Biochemist: The target is the Hpt domain protein from Bermanella, with this sequence: MSSIDQHQMSELKEIMEDDFQDLIDTYLRDTERKLSDIQQALDAGDSQKVGELAHSLKGASANICALPLSELCATLERQGKSNDLQSSPQILQSIQTEYQSVKTALNQL

The starting minibinder is: SMTEEEKKEKFREKIRELVKKVMKKFRSEEYDEKDIDFYFEPFRIILQIISDVRNGEFGSAEEIFEKVAKMLQ

Structural biologist: All the structures and binding effects here are computed predictions, not measurements.

Biochemist: What happens with V19->R/Y39->F in the binder's first and second helices?

Structural biologist: Predicted binding is far weaker. Originally, V19 rests against the target's M16, and Y39 against its L23 and T26. The variant cannot be placed on the target with confidence. A long, charged arginine may suit a methionine contact poorly, but this pair alone cannot show which swap is responsible.

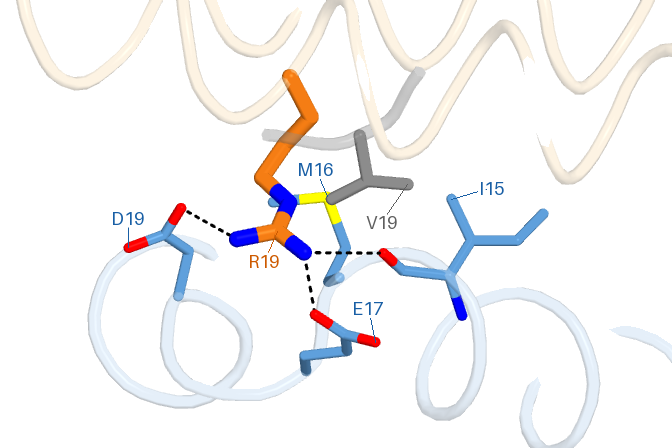
V19->R near the target's I15, M16, E17 and D19, with the old side chain gray, the new one orange and target residues blue. In every panel, a dashed line is a polar contact in that particular model; the discussion ignores those that don't recur across predictions.

Biochemist: And Y39->F by itself?

Structural biologist: It is predicted to bind more tightly and becomes the best design so far. The ring still meets the target's L23 and T26, and losing the hydroxyl probably suits that largely nonpolar patch. The binder's R12 also gains a salt bridge to the target's E14, and F40 a backbone hydrogen bond with the target's N63. This points to arginine as the trouble in the previous variant.

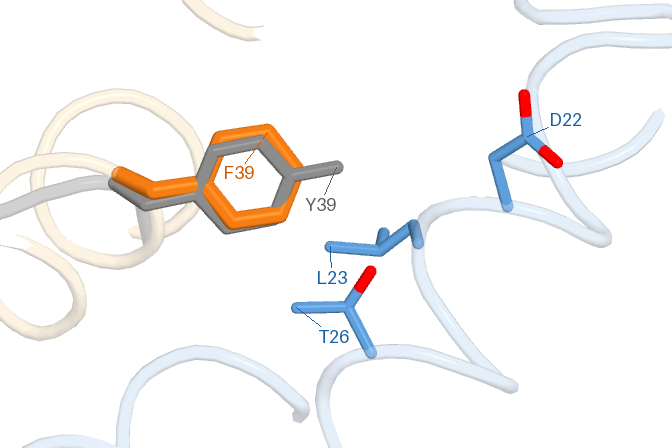
Y39->F beside the target's D22, L23 and T26.

Biochemist: What does A69->K do in the third helix?

Structural biologist: Predicted binding is about the same, so alanine stays. Neither side chain makes steady contact with the target. A few contacts disappear elsewhere, including the salt bridge from the binder's K20 to the target's D19, without apparent cost.

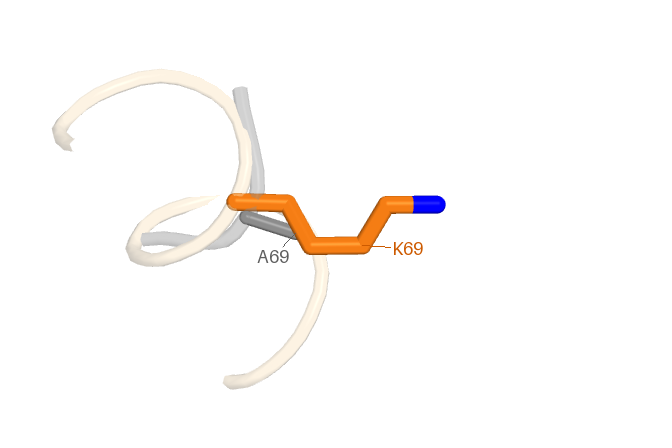
A69->K, with no target residue close enough to draw.

Biochemist: How about reversing a charge in the second helix with E33->R?

Structural biologist: There is little change in predicted binding, and the swap is not kept. The glutamate lies near the target's D37, a like charge, while the arginine only grazes the target's R33. Relieving one repulsion may simply bring another within reach.

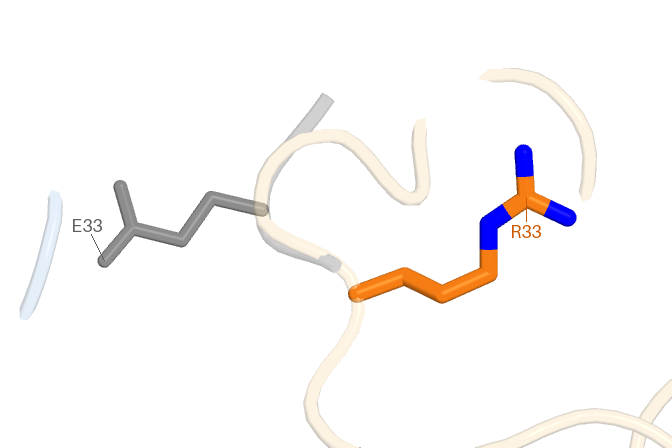
E33->R, with the old binder laid onto the new pose and no target residue close enough to draw.

Biochemist: What about adding hydroxyls with F26->Y/F40->Y?

Structural biologist: That variant is predicted to bind more weakly. The binder's F26 only brushes the target's T26, and tyrosine there has no steady contact. F40 is nestled among the target's L23, T26, Y27, D30, A60 and N63. As tyrosine it hydrogen bonds to D30 but loses T26 and the backbone bond with N63. A polar tip may fit this pocket badly, though either swap could be responsible.

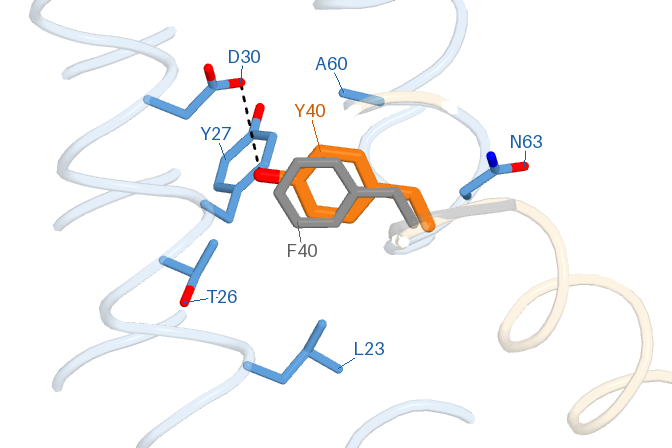
F40->Y among the target's L23, T26, Y27, D30, A60 and N63.

Biochemist: How does R12->Y fare in the first helix?

Structural biologist: Predicted binding holds roughly level, and arginine stays. Tyrosine preserves the contact with the target's I15 but gives up the salt bridge to its E14, which suggests that this charge pair is dispensable.

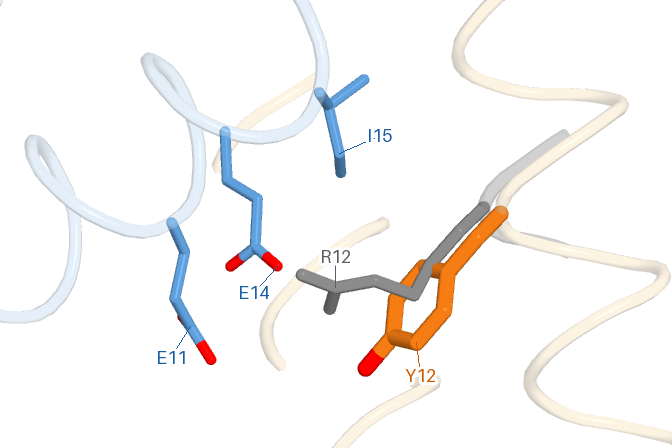
R12->Y near the target's E11, E14 and I15.

Biochemist: What comes of F40->W/R54->Y, both in the second helix?

Structural biologist: The pair is predicted to bind much more weakly. Tryptophan keeps most of F40's neighbors and reaches the target's I64, but loses its D30 and the backbone bond with its N63. At binder position 54, tyrosine touches the target's H7 and abandons arginine's salt bridge to E11. A crowded pocket, the lost charge pair or both could explain it.

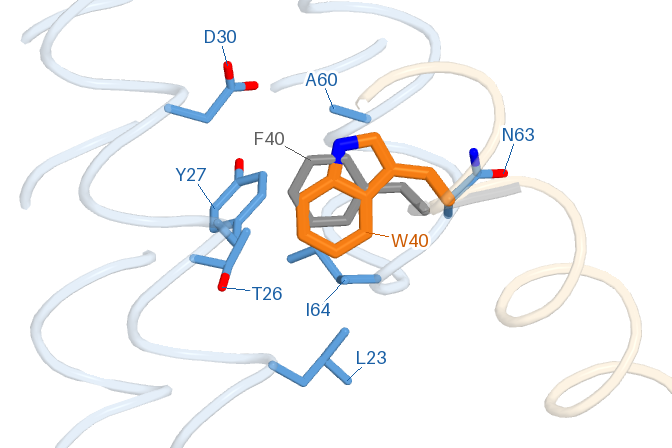
F40->W among the target's L23, T26, Y27, D30, A60, N63 and I64.

Biochemist: And M23->W in the first helix?

Structural biologist: Predicted binding is much weaker. Methionine lies against the target's D19, and tryptophan extends that contact to D22 and L23. However, the binder's K20 and R27 both lose their salt bridges to D19, and its R16 loses a hydrogen bond to the target's I15 backbone. The bulky ring seems to disturb the surrounding polar network, so touching more of the target need not help.

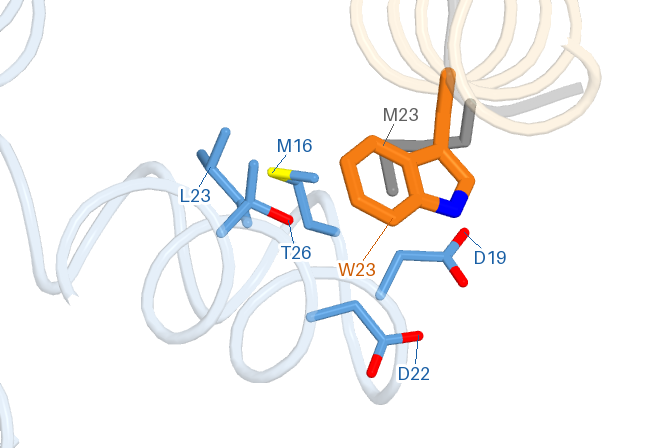
M23->W near the target's M16, D19, D22, L23 and T26.

Biochemist: What is the result of R27->K/D37->N?

Structural biologist: It is predicted to bind more weakly. The binder's R27, in the first helix, pairs with the target's D19 and D22, whereas lysine reaches only D22. The binder's D37, in the second helix, forms a salt bridge with the target's K34 and a hydrogen bond with its S56, despite lying near the like-charged D30. Asparagine instead bonds to the backbone of S56 and A60 and touches G59 and A60. Each swap sacrifices a salt bridge, so either may contribute.

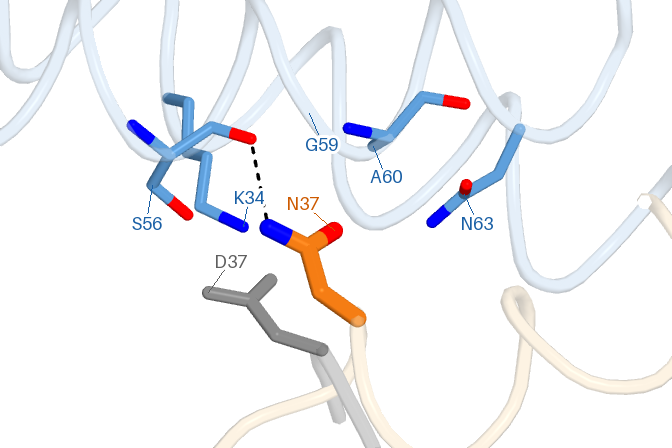
D37->N near the target's K34, S56, G59, A60 and N63.

Biochemist: Does E41->Q in the second helix change anything?

Structural biologist: Predicted binding is essentially unchanged, and the swap is set aside. Both side chains only skim the target's N63, so the charge here seems to matter little.

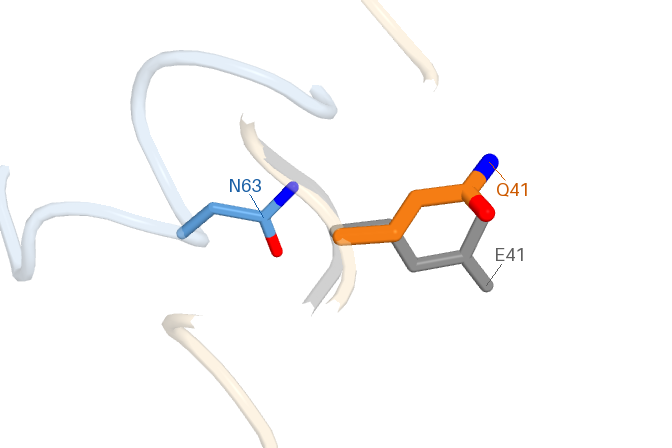
E41->Q beside the target's N63.

Biochemist: What about K20->R/F39->L?

Structural biologist: Predicted binding is weaker. The binder's K20, in the first helix, pairs with the target's D19, and F39 covers its L23 and T26. Neither replacement holds a steady contact, and the binder's R16 loses its salt bridge to the target's E17. Leucine may lack the reach of the flat ring, although its effect is not isolated.

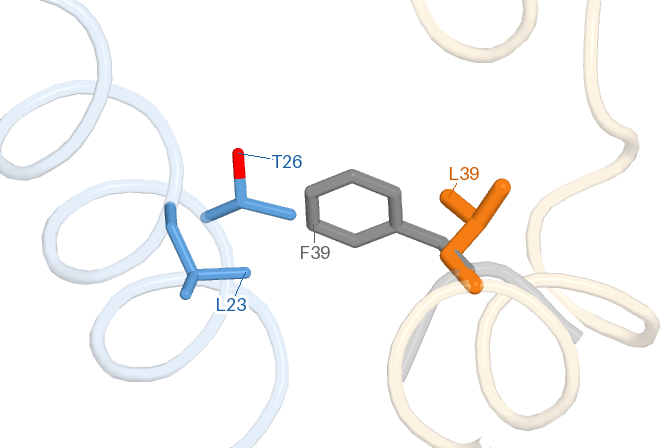
F39->L beside the target's L23 and T26.

Biochemist: How does K20->L/D37->G turn out?

Structural biologist: This variant is predicted to bind more weakly. Leucine hardly reaches the target's D19, where lysine makes a salt bridge. Glycine gives up aspartate's links to the target's K34 and S56 and just grazes N63. It also tends to destabilize helices, which could add to the cost.

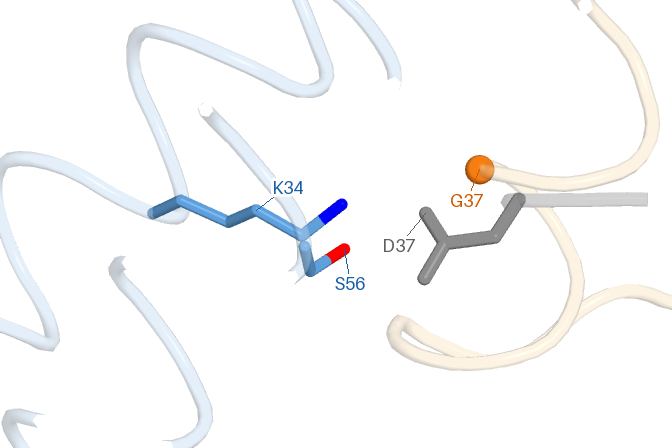
D37->G near the target's K34 and S56.

Biochemist: And K20->V/E41->Q?

Structural biologist: Predicted binding stays about level, so neither swap is carried forward. Valine loses contact with the target's D19, and glutamine again skims its N63. Since E41->Q alone is also neutral, the K20 salt bridge looks expendable. That makes F39->L and D37->G the likelier culprits in the previous two variants, though the residues at position 20 differ.

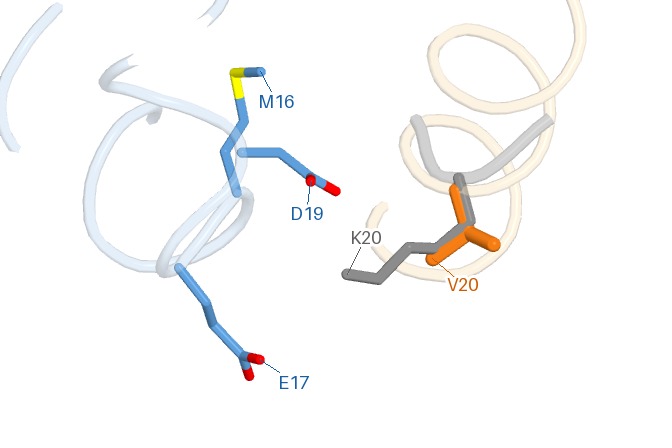
K20->V near the target's M16, E17 and D19.

Biochemist: What happens with I15->A/L47->Q?

Structural biologist: It is predicted to bind more weakly. The binder's I15, in the first helix, presses against the target's own I15, which alanine scarcely reaches. In the second helix, glutamine retains L47's contacts with the target's Q8 and L12, including a backbone hydrogen bond with Q8, and adds a bond to the N63 backbone. Both swaps remove hydrophobic surface, and the extra bond apparently cannot compensate.

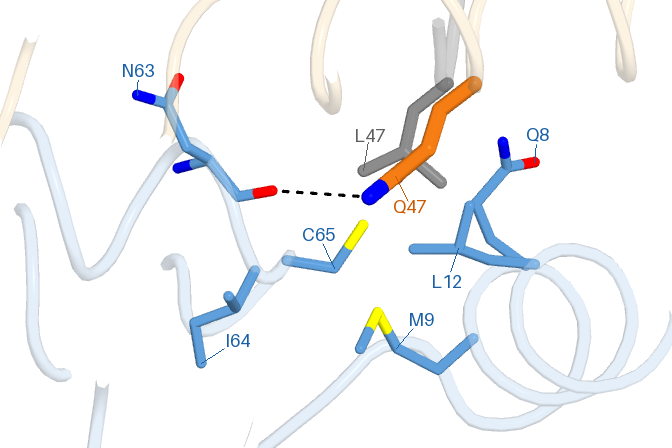
L47->Q among the target's Q8, M9, L12, N63, I64 and C65.

Biochemist: What does Y31->L/L47->I give?

Structural biologist: Predicted binding is stronger, making this the best design so far, with F39 retained. Binder position 31 sits in a loop and has no steady target contact as either residue. Isoleucine at 47 still touches the target's Q8 and L12 and now reaches C65, while losing the backbone bond with Q8. Its branched shape may fit this spot better, but the loop swap could also contribute.

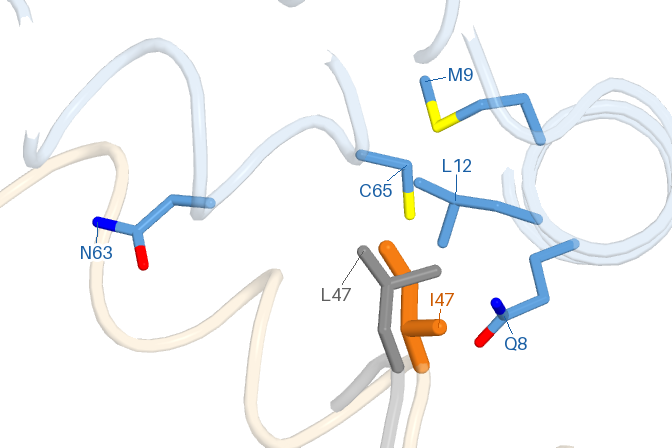
L47->I among the target's Q8, M9, L12, N63 and C65.

Biochemist: And G56->V, in the loop after the second helix?

Structural biologist: That is predicted to bind far more weakly, so glycine stays. Neither residue steadily touches the target, and the contacts do not explain the drop. Glycine can adopt backbone angles that valine cannot, so the swap may strain the binder's turn.

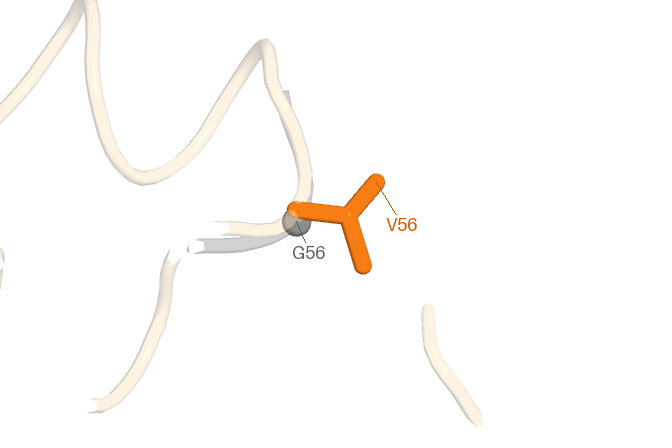
G56->V, with the old binder laid onto the new pose and no target residue close enough to draw.

Biochemist: Which design is best overall?

Structural biologist: The one carrying Y31->L/Y39->F/L47->I. It is predicted to bind far more tightly than the starting design, with a confidently modelled interface. Its sequence is: SMTEEEKKEKFREKIRELVKKVMKKFRSEELDEKDIDFFFEPFRIIIQIISDVRNGEFGSAEEIFEKVAKMLQ

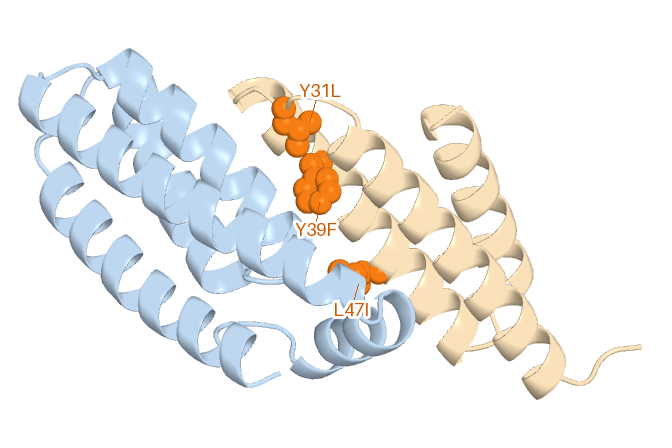
The whole final complex, with the target pale blue, the binder pale orange and side chains that differ from the start as orange spheres.

Biochemist: So what does this target want from a binder?

Structural biologist: The predictions favor a hydrophobic face supplied by the first two helices. Phenylalanine at binder position 39 covers the target's L23 and T26, the clearest gain from a single swap. F40 sits among the target's L23, T26, Y27, A60 and N63, and isoleucine at 47 meets its Q8, L12 and C65. The binder's I15, V19, F43 and I50 extend this face over the target's L12, I15, M16 and L23, though F43 and I50 are never varied.

Around that face, the predictions favor keeping complementary charges: the binder's R27 against the target's D19 and D22, its D37 against K34, and its R54 against E11. That evidence comes from paired swaps, so it is tentative. Binder positions 12, 20, 33, 41 and 69 appear more tolerant.

The predictions argue against arginine at binder position 19, tryptophan at 23 and valine in place of the loop's G56. Less certainly, they disfavor a larger or more polar ring at 40, smaller side chains at 15 and 39, and glutamine at 47.